# Substitutions in an antibody Fv against a flagellar biosynthesis protein

The target is a flagellar biosynthesis protein, or possibly one domain of it. The modelled site is mostly helical and mixes charged, polar and hydrophobic side chains.

Target sequence: MITDLKVIIYEEKKIISNMMELLKEQFDYIIEKDLENLNRLNPKLEDISRELASIEIKRRQLLGDDVSISEVVENSNDEYLKEIYIDLKHILALAKNQQESNDSLIKKELIFTKKMINFIKPVDKQTTTYNSYGNIRK

Starting Fv: VH: QVQLVQSGAEVKKPGASVKVSCKAFGYTFTSYNMHWVRQAPGQGLEWVGWILLDANYTRYAQKFQGRVTMTRDTSISTAYMELSRLRSDDTAVYYCARSVMPADIALDSWGQGTMVTVSS VL: DIQMTQSPSSVSASVGDRVTIACQASQYVYGNLNWYQQRPGKAPQLLIYKASTLQSGVPSRFSGSGSGTDFTLTINSLQPEDFATYYCQQSNRSALTFGGGTKLEIK

Computed backbone of the complex, before any changes:
Amino acid sequence: MITDLKVIIYEEKKIISNMMELLKEQFDYIIEKDLENLNRLNPKLEDISRELASIEIKRRQLLGDDVSISEVVENSNDEYLKEIYIDLKHILALAKNQQESNDSLIKKELIFTKKMINFIKPVDKQTTTYNSYGNIRK
Amino acid sequence: QVQLVQSGAEVKKPGASVKVSCKAFGYTFTSYNMHWVRQAPGQGLEWVGWILLDANYTRYAQKFQGRVTMTRDTSISTAYMELSRLRSDDTAVYYCARSVMPADIALDSWGQGTMVTVSS
Amino acid sequence: DIQMTQSPSSVSASVGDRVTIACQASQYVYGNLNWYQQRPGKAPQLLIYKASTLQSGVPSRFSGSGSGTDFTLTINSLQPEDFATYYCQQSNRSALTFGGGTKLEIK
Repeated sequence: MITDLKVIIYEEKKIISNMMELLKEQFDYIIEKDLENLNRLNPKLEDISRELASIEIKRRQLLGDDVSISEVVENSNDEYLKEIYIDLKHILALAKNQQESNDSLIKKELIFTKKMINFIKPVDKQTTTYNSYGNIRK
Repeated sequence: QVQLVQSGAEVKKPGASVKVSCKAFGYTFTSYNMHWVRQAPGQGLEWVGWILLDANYTRYAQKFQGRVTMTRDTSISTAYMELSRLRSDDTAVYYCARSVMPADIALDSWGQGTMVTVSS
Repeated sequence: DIQMTQSPSSVSASVGDRVTIACQASQYVYGNLNWYQQRPGKAPQLLIYKASTLQSGVPSRFSGSGSGTDFTLTINSLQPEDFATYYCQQSNRSALTFGGGTKLEIK
């Protein structure tokens, strides 16, 4: 179990590192307003998200559905496992922060464009409850 | 300071086995992984496999599955590669090489190589 | 497995020249590419990891670039000790694979 868990954490770190590379590219393309490269990037982001989901399934199969990975690591006598798990949590947090920043920036760019269109050519407003731009869910 | 010292050259007949050793100096042996890479005369580099030194976990290239066994003895900081059912196209220099970061899998220190010659 | 194709297979150059070696992966490997130098009769030595990061002690005349599938090793102002064979290696998948090598010869 512990040896297999190390391998799974190692694989997960590689997946997240690759995702971070894609998220940094996405950030740059959003700033540059490079729609062509944003479209090319989307399939890769979808693929890496599926890889991450797949490794999560492998981890659950190894540990069991109700077992906390943090408790398994904390209760182990394996210092290498503790180190790689700390690294995993750190890079996961960085990737999450980058994803949230990218999502926020995309929302701001879309809202700005919509406001500039309305400023130049006003349209009748209808109350919108999450039906166009602002309907992004967590 | 970091040094990997391999066992000496071997001459074998087809069908035999060979076990190459790699002793580590100048660093904490179990904090790294060990890879084995071979190079046939006049040819390029070919990855054989790796071993996670603190847990004795192994992964082998598909081509070597069933013929290679990688082990280690942490008490003497030594890794081993055993290749069985040798053929003439197994003639090569066999290197051990360590990696610092599994995610990077960069081979930052190499042994001097062990020539294994397989001839009838 | 991910196939790594190096070009050219050999190149002749003079001391002081600038040399560029290409490496192409059959699948997307992000920045997970390493470069090694092997002098005749010696073990390989790590030059560059993660596509562009110089290993400690490697002279600044070596540089790496690229991401994804296309990578380049550049040697500026060749020195006599740079005549060797160079290998790229992908580290994205655990079945590590090397390029076929590029032999750099003195003209």

HC and LC denote the antibody's heavy and light chains, each numbered sequentially. All structures and binding effects here come from prediction, and none from experiment.

## HC Val103 and LC Phe28

The first variant has valine in place of HC Ala103, whose backbone hydrogen-bonds to target Lys14, and phenylalanine in place of LC Tyr28, which rests against target Lys44. It ranks worse than the start. Its position on the target is uncertain, so contacts cannot explain why.

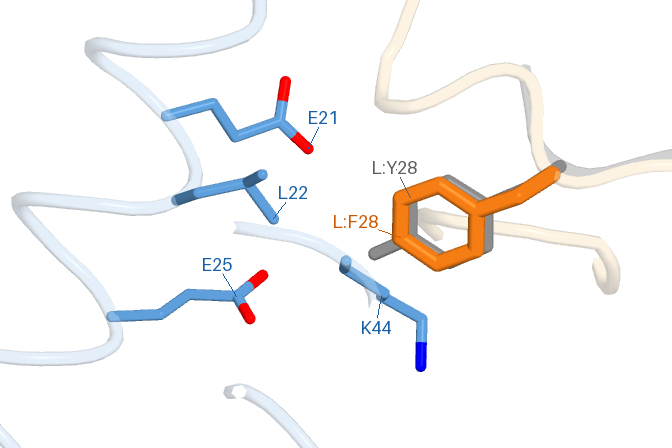
Phenylalanine (orange) in place of LC Tyr28 (gray), with target Glu21, Leu22, Glu25 and Lys44 (blue). The close-ups each come from a single predicted structure, whose polar contacts are dashed; the text follows the consensus of the predictions, so the two can differ.

## HC Leu102 and LC Phe92

Leucine goes in place of HC Pro102, which contacts target Tyr10, and phenylalanine in place of LC Asn92, which hydrogen-bonds to target Asn18. The pair comes out far behind, with no reliable binding geometry. Losing either proline's rigidity or the amide's hydrogen bond could be responsible.

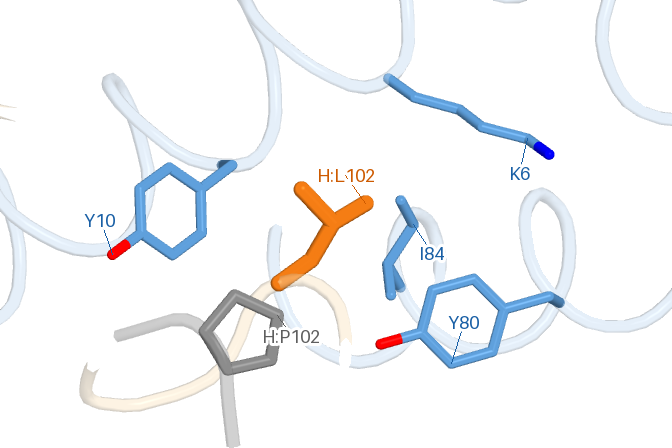
Leucine in place of HC Pro102, with target Tyr10 and Tyr80.

## LC Thr28 and LC Leu32

Here threonine stands in place of LC Tyr28, beside target Lys44, and leucine in place of LC Asn32, which hydrogen-bonds to target Lys14 and Asn18. This variant is expected to be a much weaker binder. Its contacts are unresolved, but leucine's inability to form side-chain hydrogen bonds may contribute.

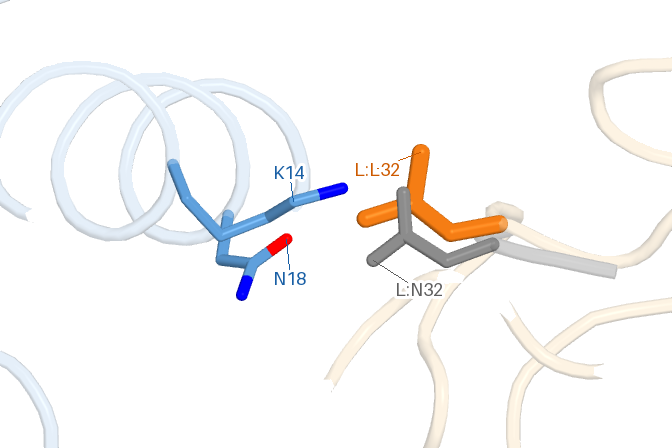
Leucine in place of LC Asn32, overlaid on the earlier complex with target Lys14 and Asn18.

## HC Trp54 and LC Tyr93

HC Asp54 forms a salt bridge with target Lys6 near target Asp78, while LC Arg93 grazes target Glu51. With tryptophan and tyrosine in their respective places, the design ranks far worse. No dependable complex emerges; perhaps the salt bridge outweighs any repulsion between the aspartates.

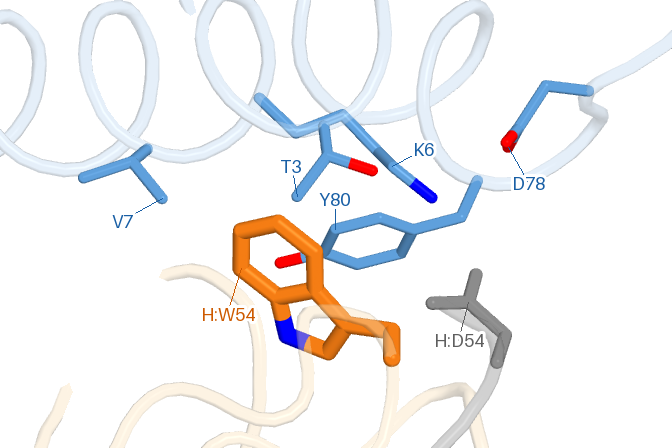
Tryptophan in place of HC Asp54, with target Lys6, Asp78 and Tyr80.

## HC Met55 and LC Gln32

This variant puts methionine in place of HC Ala55, against target Thr3, and glutamine in place of LC Asn32, partner of target Lys14 and Asn18. The combination is predicted to be very harmful. The fit is undetermined, though either longer side chain might crowd its neighbours.

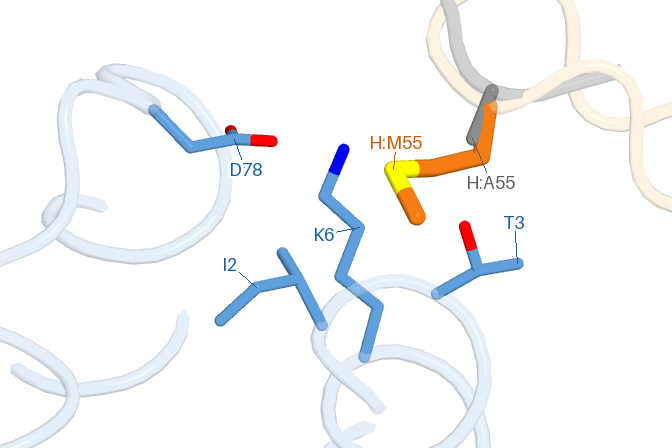
Methionine in place of HC Ala55, overlaid on the earlier complex with target Thr3 and Lys6.

## LC Asp31 and LC Asp32

Aspartate goes in place of both LC Gly31, whose backbone bonds to target Glu21, and LC Asn32, which bonds to target Lys14 and Asn18. The variant falls far behind in the prediction and cannot be placed reliably. The added negative charges may repel Glu21.

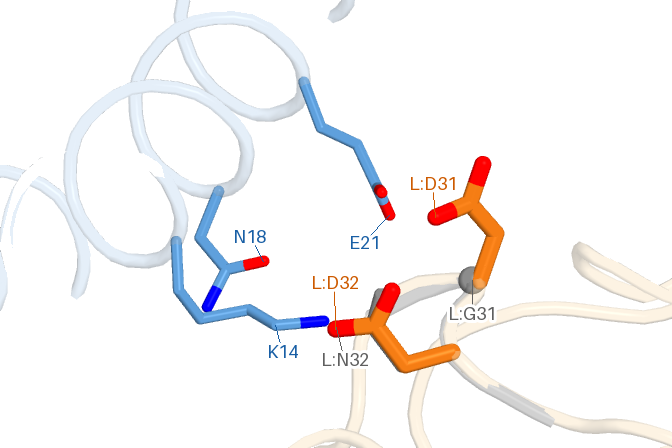
Aspartates in place of LC Gly31 and Asn32, overlaid on the earlier complex with target Lys14, Asn18 and Glu21.

## HC Lys59 and LC His32

Next come lysine in place of HC Arg59, salt-bridged to target Glu11, and histidine in place of LC Asn32, bonded to target Lys14 and Asn18. This ranks far worse, leaving the contacts unclear. Both replacements remain polar, so shape or reach may matter.

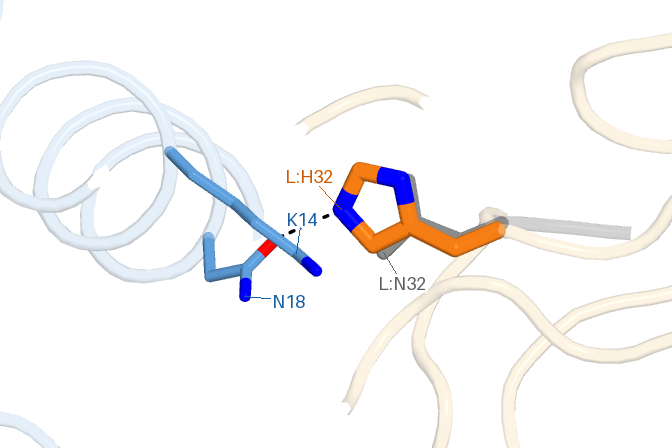
Histidine in place of LC Asn32, with target Lys14 and Asn18.

## LC His31 and LC Gln91

The backbones of LC Gly31 and LC Ser91 hydrogen-bond to target Glu21 and Lys14, respectively. With histidine in place of the glycine and glutamine in place of the serine, a weaker binder is expected. Added bulk is a possible cause, with no trustworthy structure to confirm it.

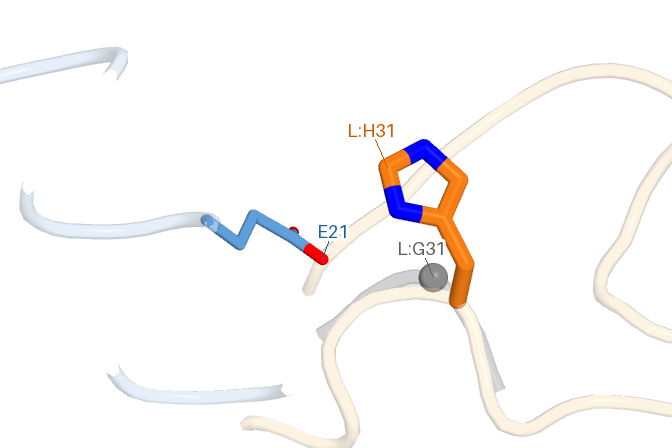
Histidine in place of LC Gly31, with target Glu21.

## LC Ser31 and LC Lys93

Serine goes in place of LC Gly31, backbone-bonded to target Glu21, and lysine in place of LC Arg93, which skims target Glu51. The variant ranks better and becomes the best design so far, carrying both substitutions forward.

LC Ser31 keeps the backbone bond and adds a side-chain hydrogen bond to Glu21, while LC Ser67 loses its own. LC Lys93 still only skims Glu51. A small hydroxyl donor suits a carboxylate and plausibly explains the gain, although neither substitution is tested alone.

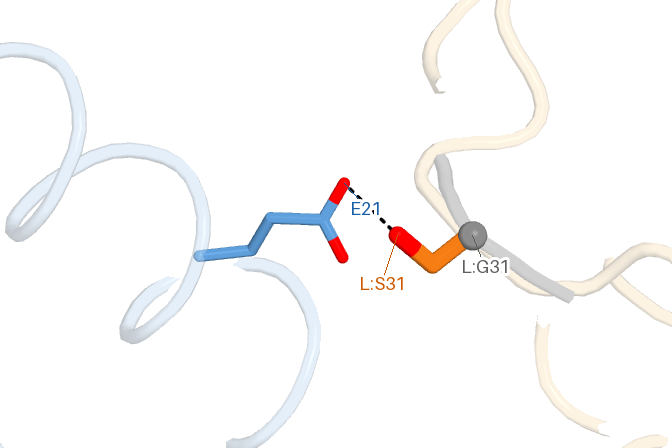
Serine in place of LC Gly31, with target Glu21.

## HC Gly31 and HC Pro54

This variant has glycine in place of HC Ser31, which brushes target Tyr80, and proline in place of HC Asp54, salt-bridged to target Lys6. It comes out behind the best design so far. The glycine makes no lasting contact, the proline scarcely reaches Lys6, and HC Ala103 loses its bond to target Lys14. The missing salt bridge is a likely contributor.

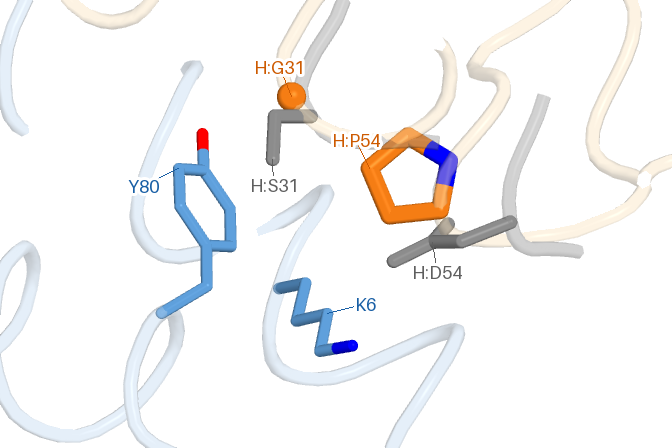
Proline in place of HC Asp54 and glycine in place of HC Ser31, with target Lys6 and Tyr80.

## HC Pro104 and LC Asp32

Proline stands in place of HC Asp104, lightly touching target Lys14, and aspartate in place of LC Asn32, now bonded only to target Asn18. The prediction puts this far behind, without a settled arrangement. Proline may distort its loop, or aspartate may lack a needed hydrogen-bond donor.

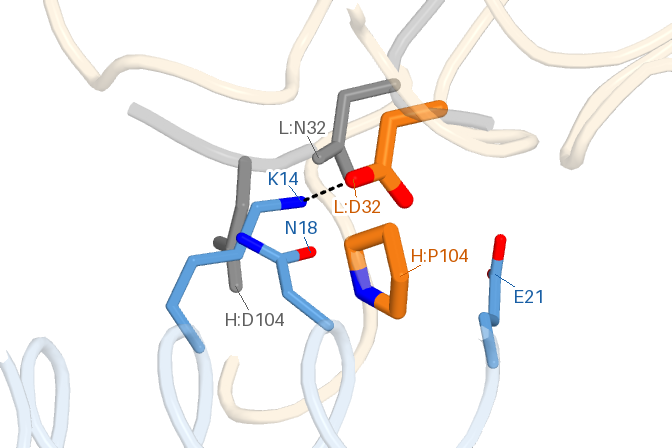
Aspartate in place of LC Asn32 and proline in place of HC Asp104, with target Lys14, Asn18 and Glu21.

## HC Val31 and HC Gln55

Here valine is in place of HC Ser31, at the edge of target Tyr80, and glutamine in place of HC Ala55, against target Thr3. Together they are predicted to be very harmful. The interface is unresolved, but as with methionine, HC position 55 may lack room.

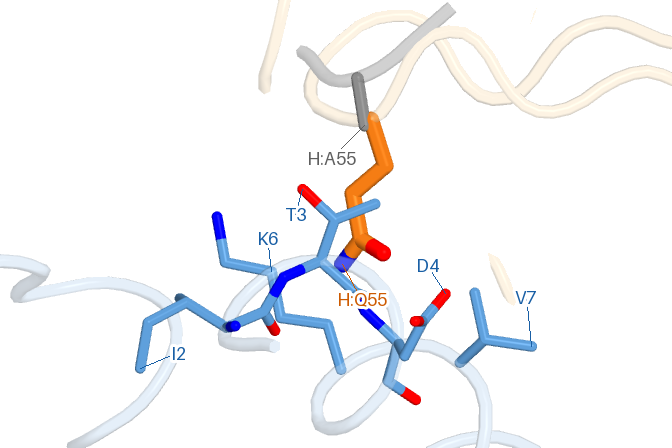
Glutamine in place of HC Ala55, overlaid on the earlier complex with target Thr3, Lys6 and Val7.

## HC Arg104 and LC Gly30

Arginine goes in place of HC Asp104, which grazes target Lys14, and glycine in place of LC Tyr30, which covers target Asn18, Glu21 and Leu22. A much weaker binder is expected, and its orientation is uncertain. Repulsion from Lys14 and lost aromatic packing are both plausible causes.

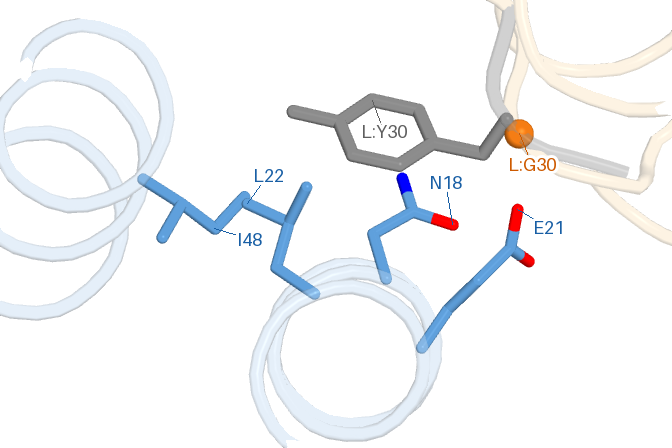
Glycine in place of LC Tyr30, overlaid on the earlier complex with target Asn18, Glu21 and Leu22.

## HC Tyr54 and HC Leu101

This variant puts tyrosine in place of HC Asp54, paired with target Lys6, and leucine in place of HC Met101, lying against target Tyr10. It ranks far worse. No firm contacts can be assigned, though removing the charge opposite Lys6 is again suspect.

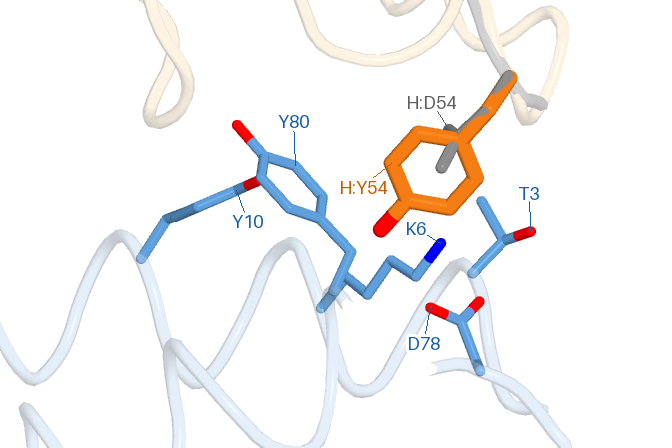
Tyrosine in place of HC Asp54, overlaid on the earlier complex with target Lys6, Asp78 and Tyr80.

## HC Tyr100 and LC Gln92

Tyrosine stands in place of HC Val100, which has no consistent target contact, and glutamine in place of LC Asn92, bonded to target Asn18. The pair ranks about the same and is not kept. Glutamine preserves the bond, suggesting either amide can serve. The tyrosine just reaches target Glu83, and HC Ala103 loses its bond to target Lys14.

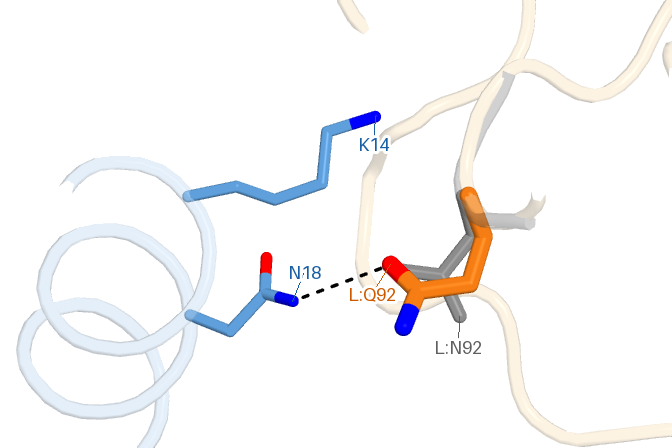
Glutamine in place of LC Asn92, with target Lys14 and Asn18.

## HC Ala101 and HC Pro103

Alanine goes in place of HC Met101, against target Tyr10, and proline in place of HC Ala103, backbone-bonded to target Lys14. This variant comes out ahead in the prediction, and both substitutions join the best design so far.

The alanine hardly meets Tyr10, and the proline trades the backbone bond for packing against target Ser17. Elsewhere, HC Trp50 gains contact with target Tyr10, HC Asp54 with target Tyr80, and HC Pro102 with target Lys13. A slimmer, stiffer loop may let these neighbours settle closer, though the two substitutions' effects cannot be separated.

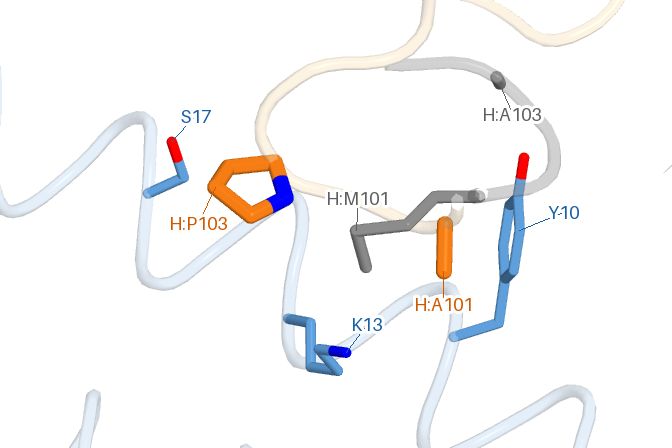
Proline in place of HC Ala103 and alanine in place of HC Met101, with target Tyr10, Lys13 and Ser17 and the old binder overlaid on the new complex.

## HC Val102 and LC Asn30

Here valine is in place of HC Pro102, nestled against target Tyr10, Lys13 and Lys14, and asparagine in place of LC Tyr30, against target Asn18 and Leu22. The variant ranks far worse and has no dependable placement. Losing either ring may undo close packing on the helix.

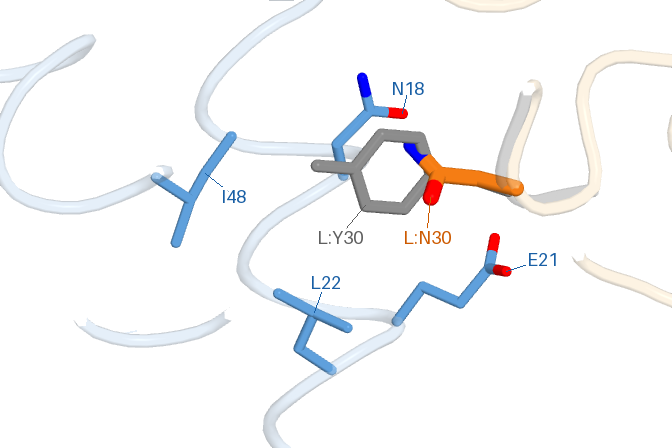
Asparagine in place of LC Tyr30, overlaid on the earlier complex with target Asn18, Glu21 and Leu22.

## The resulting design and what the predictions favor

Best design overall: VH: QVQLVQSGAEVKKPGASVKVSCKAFGYTFTSYNMHWVRQAPGQGLEWVGWILLDANYTRYAQKFQGRVTMTRDTSISTAYMELSRLRSDDTAVYYCARSVAPPDIALDSWGQGTMVTVSS VL: DIQMTQSPSSVSASVGDRVTIACQASQYVYSNLNWYQQRPGKAPQLLIYKASTLQSGVPSRFSGSGSGTDFTLTINSLQPEDFATYYCQQSNKSALTFGGGTKLEIK

It carries LC Ser31, LC Lys93, HC Ala101 and HC Pro103. It ranks far better than the start, and its interface is modelled with moderate confidence.

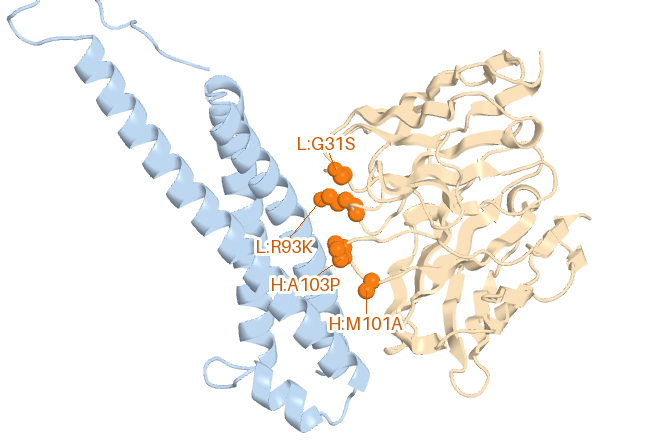
The final complex, with the target pale blue, the binder pale orange and substituted side chains as orange spheres.

On the heavy chain, the predictions favor an acidic Asp54 opposite target Lys6, a small Ala55 against target Thr3, and a compact Ala101, Pro102, Pro103 stretch along the helix. HC Trp50 and Ile105 add hydrophobic contact with target Tyr10, as HC Tyr57 does with target Val7, though these positions are never varied.

On the light chain, they favor aromatic Tyr28 against target Lys44 and Tyr30 over target Asn18 and Leu22. Target Glu21 suits a small donor at LC position 31. Target Asn18 suits amides: asparagine at LC position 32, and asparagine or glutamine at LC position 92.

The predictions disfavor replacing LC Asn32 or HC Asp54, enlarging HC Ala55, and removing the rings of HC Pro102 or LC Tyr30. Because every variant pairs two substitutions, each of these preferences remains an inference.